Nanobody design against the CPZ-55 prophage protein

The target is the CPZ-55 prophage protein of Enterobacteriaceae: MFGNYISTSPEKIIMLALRIMQGIAKTLAEHVLDLKHSPLSKQAMKRQTLRLWAEYSLGTINKIIDMKSGPSNQSAEEMEFIRRLILIRRDIHSQLHSVGIDINDGTGD

The starting nanobody, numbered sequentially along its chain, is: QVQLVESGGGLVQAGGSLRLSCAASGFTVGKYKMYWYRQAPGKEREWVAAIRAGSDRTEYADSVKGRFTISRDNAKNTVYLQMNSLKPEDTAVYYCYVIKDDIYWGQGTQVTVSA

Co-folded model of the target and the binder:
């Protein structure tokens, strides 16, 4: 059955976007775990695949943060949304660091 | 600790110029996209300009294009907003803004443009 309601309400769009980004982070964490348990002979390929997926995922998150920091007001709701995206981004970087992958996406600290 | 401190605001006549500075500490300015926002009395805070991390690519709100220039001096860890051909509607408190591990704003600097 197709869910036929995505309300145009900003709150519902924000919640959907967060759910999607959280799902992407969970899938990435699963790939990190798979890499850790893989034979050394397979790790180079899996590492490169993980890097590409991570670059796409972080790029998407950073584009959304950039769009929300553009020509609109910085409402409390928008700032909370951005903060939640920052936490997801931090988790992705932490997961990647655990397997020696560092992505320079301009969020260094 | 991240800090942003704006300066350079003041009173100026229409047609005049001002240069705002945003001195940053606790992070390297060139590693992050940096923004200027402004808030006029009774209005919501609006975006003015941005400069991208790692490059000199800049973006501007339509209302300031051709009049304002954002720039960065990495050696001084400072972002600038050169404001030319100022109009009374540019009157606002101007804020520096960065997103790192959280959202950070400066305290703002007042720009007042008299007719």
């Amino acid at each position: 059955m197709f869910g036929n309601y995505i309300s145009t309400s900003p709150e519902k769009i924000i919640m959907l976007a967060l759910r999607i980004m959280q799902g992407i982070a969970k899938t990435l964490a699963e790939h990190v775990l798979d890499l850790k348990h893989s034979p050394l002979s397979k790790q180079a390929m899996k590492r490169q695949t993980l890097r590409l997926w991570a670059e796409y995922s972080l790029g998407t998150i950073n584009k959304i943060i950039d769009m929300k920091s553009g020509p609109s007001n910085q409402s409390a709701e928008e700032m909370e949304f951005i903060r939640r995206l920052i936490l997801i981004r931090r988790d992705i970087h932490s997961q990647l660091h655990s397997v020696g992958i560092d992505i320079n996406d301009g969020t260094g600290d | 600790q991240v800090q942003l401190v704006e300066s350079g605001g003041g009173l100026v006549q229409a047609g005049g110029s001002l240069r705002l500075s945003c001195a940053a500490s606790g992070f390297t300015v060139g590693k992050y996209k940096m923004y200027w926002y402004r808030q006029a009395p009774g209005k919501e805070r609006e975006w003015v300009a941005a400069i991208r991390a790692g490059s000199d690519r800049t973006e501007y709100a339509d209302s300031v294009k051709g009049r304002f220039t954002i720039s960065r001096d990495n050696a001084k860890n400072t972002v600038y907003l050169q404001m030319n051909s100022l109009k009374p509607e540019d009157t606002a408190v101007y804020y520096c803004y960065v997103i790192k591990d959280d959202i950070y704003w400066g305290q703002g600097t007042q720009v007042t443009v008299s007719a």

All structures and binding effects described here are computed predictions, and none is a laboratory measurement.

What does D101S do to the starting nanobody, the first template? The binder's Asp101, in CDR3, hydrogen-bonds through its backbone to the target's Arg90. The mutation is predicted to be deleterious and is dropped. The variant has no reliable bound structure, which the contacts do not explain, since serine offers the same backbone.

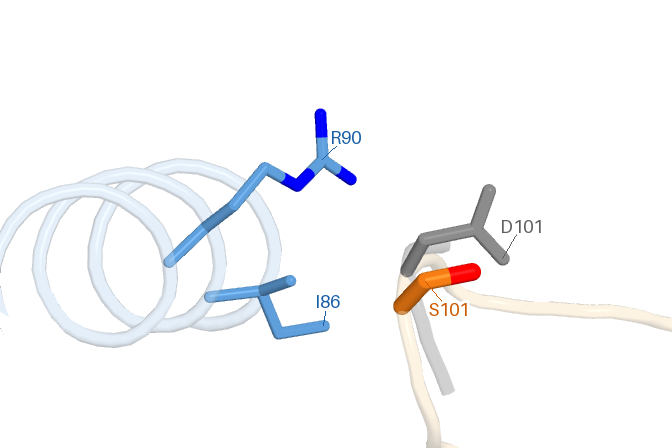
D101S near target Ile86 and Arg90, with the old side chain in gray, the new one in orange and target residues in blue. Throughout, dashed lines are the polar contacts of just the one model drawn; some don't hold up in repeat predictions, and the text doesn't count them.

How does Y35L/R52Y/K100Y fare? In CDR1, Tyr35 hydrogen-bonds to target Asp66 and rests on target Ser69. Arg52 in CDR2 has no stable partner, and the backbone of Lys100 in CDR3 bonds to target Arg89. Predicted affinity increases, and this becomes the template. Leu35 lies against target Gly70, and Tyr52 grazes target Pro71. Tyr100 keeps the backbone bond and covers the target's tail at Thr107, Gly108 and Asp109. A flat ring plausibly suits that stretch, though the step cannot separate the three mutations.

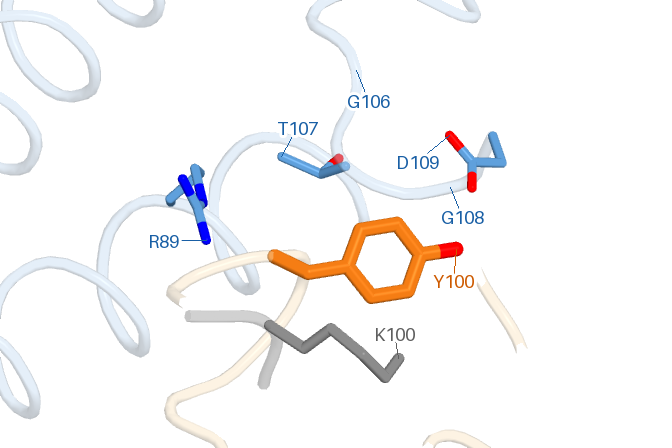
K100Y beside target Arg89 and the stretch from Gly106 to Asp109.

What follows from Y97F, which removes a hydroxyl from CDR3? In the template, Tyr97 hydrogen-bonds to target Gln74. This single mutation is predicted to be beneficial and is carried forward. Phe97 packs against target Met79, suggesting that a nonpolar ring beside the methionine is worth more here than the polar bond.

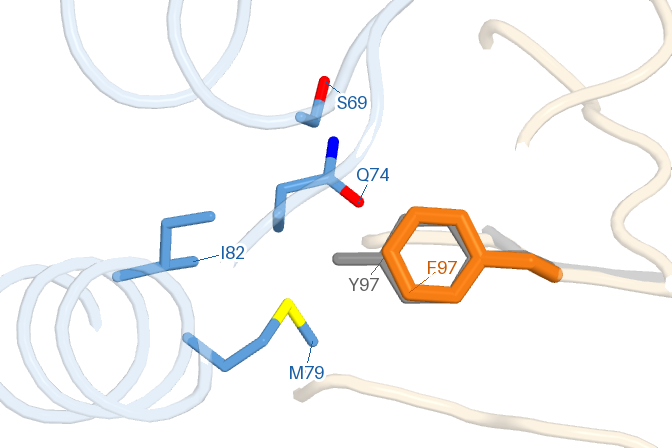
Y97F among target Ser69, Gln74, Met79 and Ile82.

How does Y32N/F97E/Y100F compare with the template? Tyr32 in CDR1 lies on target Gly106 and hydrogen-bonds to its backbone and to target Asp109. Phe97 meets target Met79, while Tyr100 covers the target's tail and bonds to the backbone of its Asp109. The variant scores far below the template and is discarded. Asn32 only brushes target Gly106, and Glu97 leaves the methionine for a faint contact with target Ser69. Phe100 retains the bond to target Arg89 but, of the tail, packs only against Gly108. A charge at a nonpolar site and a looser hold on the tail could both contribute.

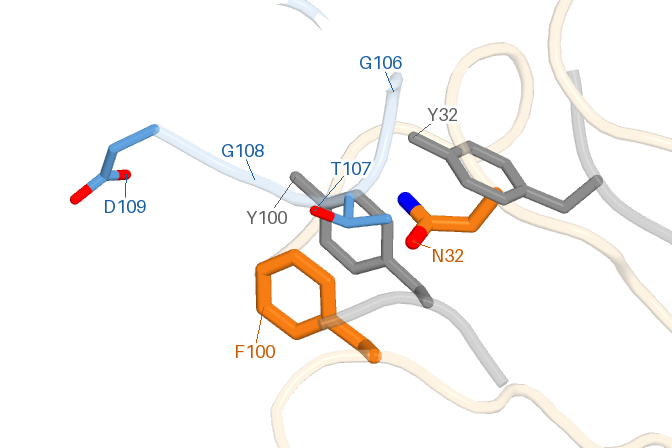
Y100F and Y32N beside target Gly106, Thr107, Gly108 and Asp109.

What does D101S do on the current template? Asp101 still bonds to target Arg90 through its backbone. Here the mutation is predicted to be neutral, so the template stands. Ser101 makes the same bond, which suggests that the side chain matters little in this background.

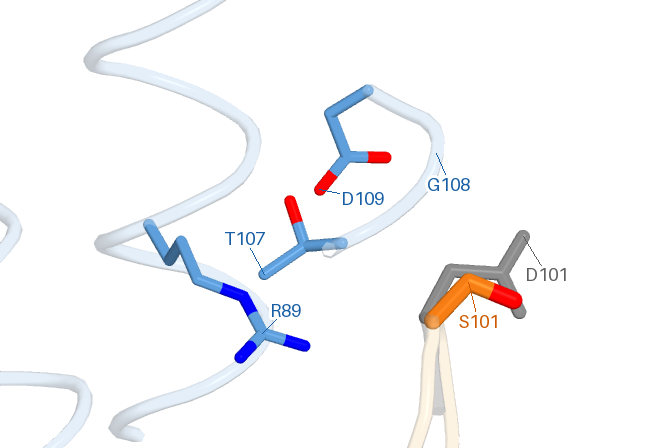
D101S near target Arg89, Thr107, Gly108 and Asp109.

What is the effect of Y52V/F97M, which replaces two rings? Tyr52 lightly touches target Pro71, and Phe97 sits against target Met79. Predicted affinity decreases, and neither mutation is kept. Val52 has no lasting target contact, and Met97 hardly reaches the target's methionine. Valine may be too short, and a flexible methionine may fill the space less well than a ring, but their effects are not separated.

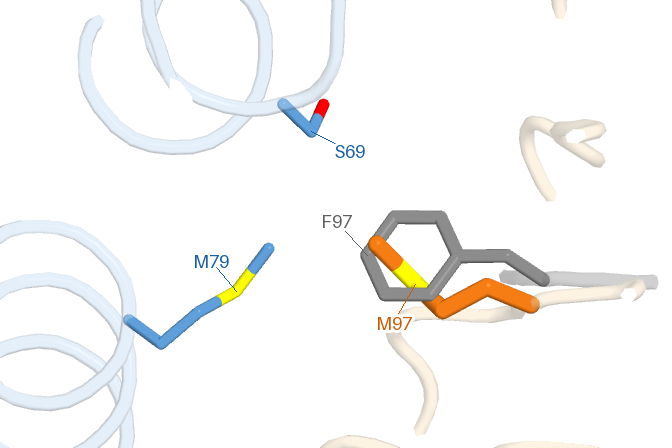
F97M with target Ser69 and Met79.

Where does E59F/I99V leave the design? Glu59 in CDR2 rests against target Pro71, and Ile99 in CDR3 contacts the target's Ile65, Ser69 and Ile82. The pair is expected to enhance affinity and enters the template. Phe59 also packs against the proline, while Val99 keeps both isoleucines and trades the serine for target Ile86. The binder's Tyr52 gains a hydrogen bond to the backbone of target Gly70. Aromatic rings often pair well with proline, and valine suits an isoleucine patch, so either mutation may be responsible.

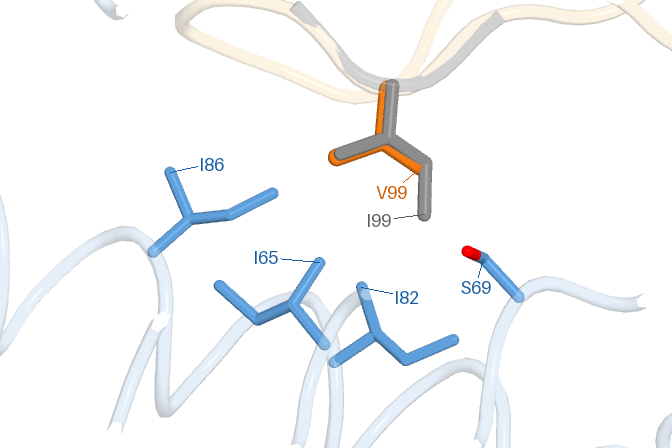
I99V among target Ile65, Ser69, Ile82 and Ile86.

What happens with L35V/D102S? Leu35 skims the target's Ser69, Gly70 and Pro71, and Asp102 in CDR3 makes only light contact with the target's Ile86 and Arg90. Predicted affinity decreases sharply, so the template is unchanged. Val35 grazes only the serine, and Ser102 keeps the same faint contacts. Elsewhere, the binder's Tyr100 loses its packing on target Gly108, and the binder's Ile103 comes off target Ile86. Removing a negative charge near an arginine may matter, but these modest changes do not fully explain so large a drop.

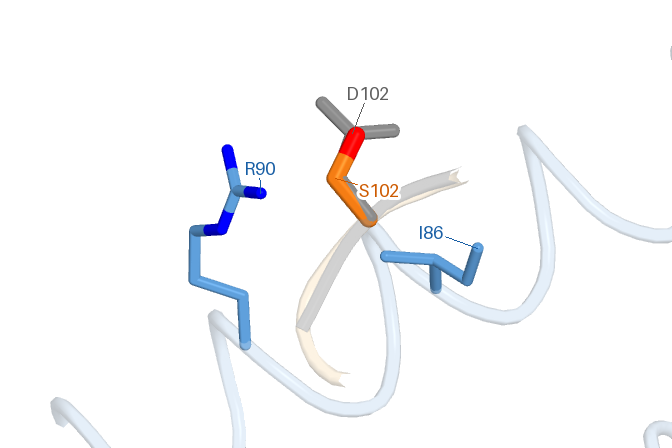
D102S beside target Ile86 and Arg90.

How does G54N/D101S perform? Gly54 in CDR2 has no consistent target contact, and Asp101 has its backbone bond to target Arg90. The combination is predicted to be neutral and is not adopted. Asn54 likewise finds no partner, and Ser101 preserves the bond. The binder's Ala50 gains contact with target Pro71, perhaps offsetting losses that include the links from the binder's Thr28 and Lys31 to target Asp109.

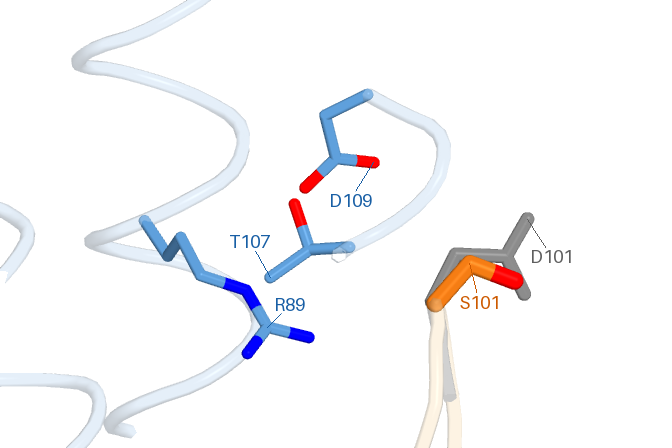
D101S near target Arg89, Thr107 and Asp109.

And what of D101S alone on this same template, where Asp101 bonds to target Arg90? It scores about level with the template, which stays. Ser101 keeps that bond and adds a backbone-to-backbone hydrogen bond with target Thr107. The binder's Thr28 and Lys31 again release target Asp109, so one hold on the tail may simply replace another.

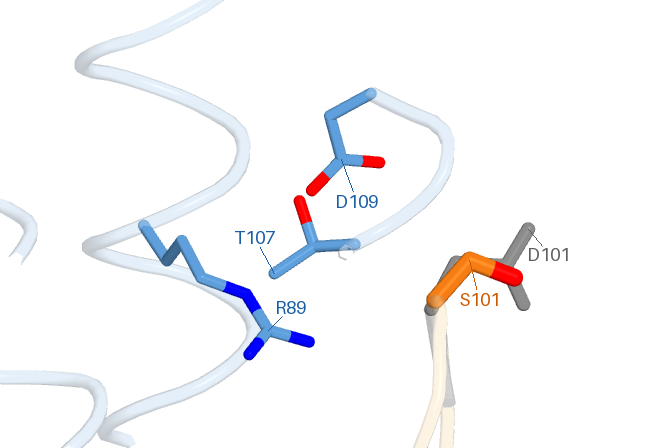
D101S with target Arg89, Thr107 and Asp109 around it.

What comes of L35Y/Y100R/I103M? Leu35 lightly meets the target's loop from Ser69 to Pro71, and Tyr100 covers the target's tail. Ile103 in CDR3 nestles against the target's Met79, Ile82 and Ile86. The step is predicted to be strongly deleterious and is set aside. With no dependable model of the complex, new contacts cannot be read. One possibility is that arginine replaces the ring poorly and is repelled by target Arg89, though the other mutations could also be responsible.

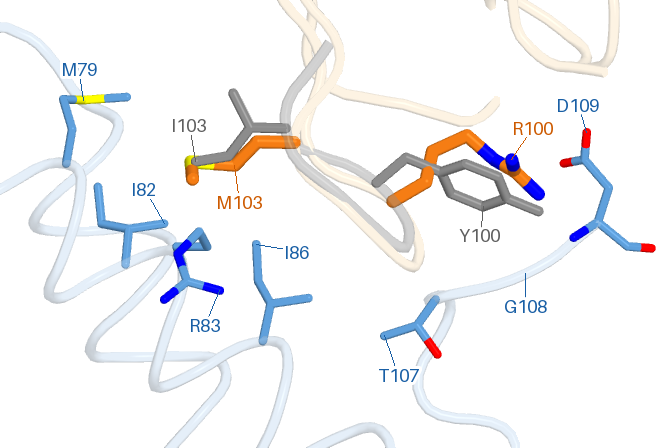
Y100R and I103M with target Met79, Ile82, Arg83, Ile86 and Thr107 to Asp109.

How does the template respond to L35E/Y100S/D101S? Leu35 borders the same target loop, Tyr100 lies along the tail, and Asp101 bonds to target Arg90. The variant scores far below the template and is not retained. Its placement on the target is uncertain. Since D101S alone is neutral in this background, suspicion falls on the missing ring at position 100 and the new charge at position 35, which may lie near target Asp66.

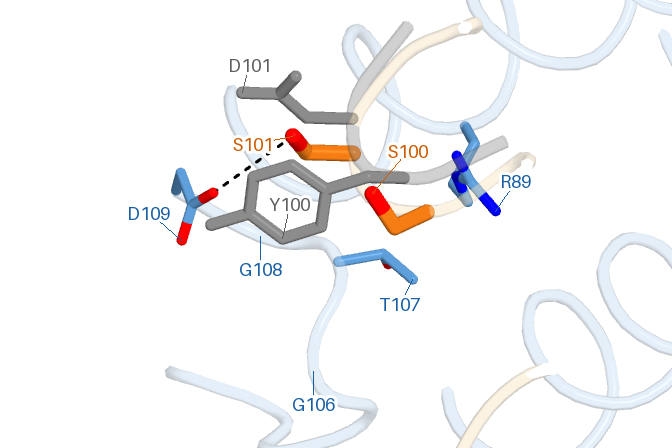
Y100S and D101S beside target Arg89 and Gly106 to Asp109.

What does Y52R, a return to the starting residue, do? Tyr52 now packs against target Pro71 and hydrogen-bonds to the backbone of target Gly70. The mutation is expected to reduce affinity, so tyrosine stays. Arg52 gives up both interactions and merely grazes target Asp66, forming no salt bridge. This isolated comparison suggests that the proline-bearing loop is better matched by tyrosine's ring and hydroxyl than by a long, charged side chain.

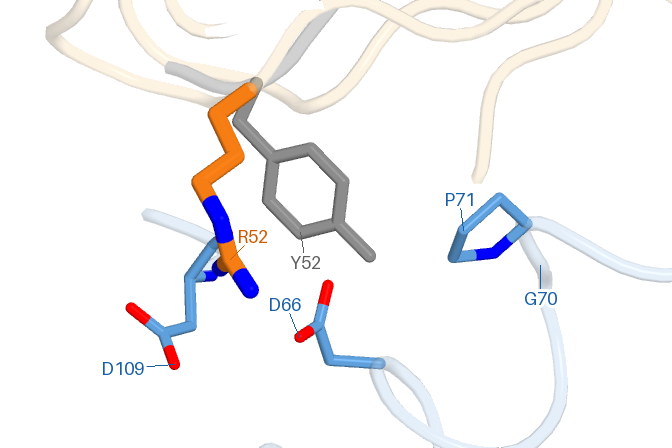
Y52R among target Asp66, Gly70, Pro71 and Asp109.

What is the result of F97P, at the binder position that packs against target Met79? It is predicted to be highly deleterious, and Phe97 is retained. No trustworthy binding arrangement emerges. Proline lacks the aromatic ring's reach and has no backbone NH, so it probably both loses the packing and distorts the strand leading into CDR3.

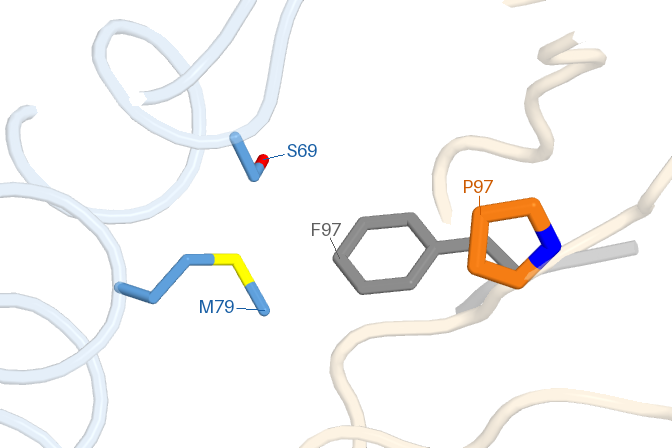
F97P near target Ser69 and Met79.

How does Y32Q/G54N/D101S compare? Tyr32 rests on target Gly106 and bonds to its backbone, Gly54 has no steady partner, and Asp101 bonds to target Arg90. The variant scores above the template and replaces it. Gln32 keeps the hydrogen bond without the packing, Asn54 remains free, and Ser101 bonds to the target's Arg90 and Thr107. Because G54N/D101S is neutral on the same template, Y32Q appears to make the difference, at least in their company. The contacts do not show why.

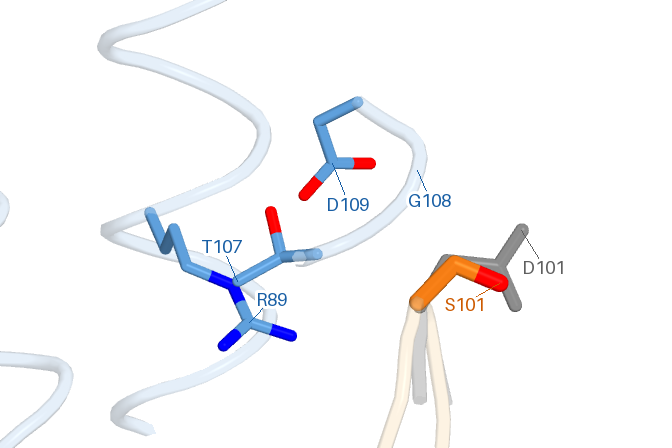
D101S alongside target Arg89, Thr107, Gly108 and Asp109.

What does K33G/F59V/D102E do? Lys33 in CDR1 forms a salt bridge with target Asp66 and hydrogen-bonds to the target's Ser69 and the backbones of its Asp66 and Gly70. Phe59 lies on target Pro71, and Asp102 now has a salt bridge with target Arg90. Predicted affinity decreases greatly, and the template stands. The variant cannot be placed with confidence. Glycine cannot supply the lysine's polar network, a likely cost, although the smaller residue at 59 and the longer acid at 102 may contribute.

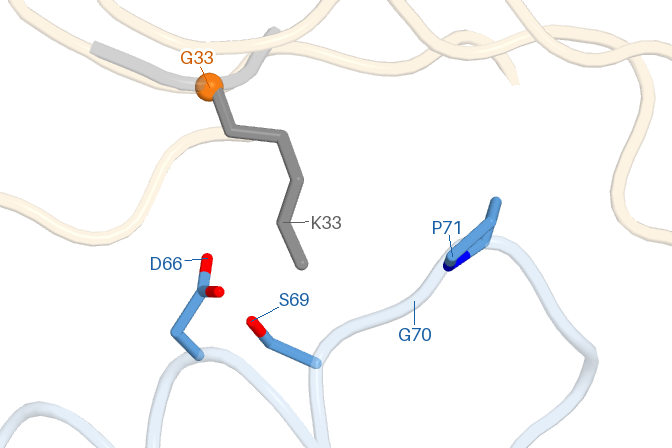
K33G, laid onto the template's pose, with target Asp66, Ser69, Gly70 and Pro71.

The best design overall carries Y32Q/Y35L/R52Y/G54N/E59F/Y97F/I99V/K100Y/D101S. It scores far above the starting nanobody, and its interface is predicted with confidence.

Its sequence is: QVQLVESGGGLVQAGGSLRLSCAASGFTVGKQKMLWYRQAPGKEREWVAAIYANSDRTFYADSVKGRFTISRDNAKNTVYLQMNSLKPEDTAVYYCFVVYSDIYWGQGTQVTVSA

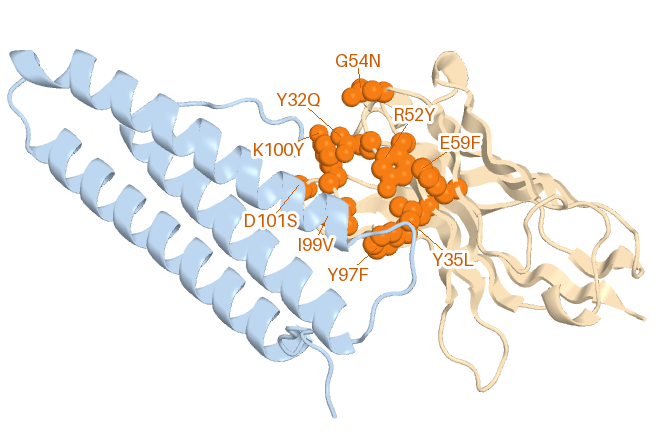
The whole final complex, with the target in pale blue, the binder in pale orange and side chains that differ from the start as orange spheres.

The predictions favor nonpolar CDR3 residues against the target's helical patch of Ile65, Met79, Ile82 and Ile86: phenylalanine at binder position 97, and aliphatic side chains such as Val99 and Ile103. Around target Pro71 they favor aromatic rings, namely the binder's Tyr52 and Phe59, joined by framework Trp47, while framework Tyr37 holds the target's Ser72 and Gln74. Along the target's tail they favor the binder's Tyr100 for packing, and Gln32 for a hydrogen bond to the backbone of target Gly106. Complementary charges complete the modelled interface, binder Lys33 with target Asp66 and binder Asp102 with target Arg90. Binder position 101 contributes through its backbone and accepts aspartate or serine in the later templates.

The clearest substitutions to avoid are proline at binder position 97 and arginine at 52, each tested alone. On the weaker evidence of combined mutations, the predictions also disfavor a charge at 97, replacing Tyr100 or Leu35, and disturbing the charge pairs made by Lys33 and Asp102.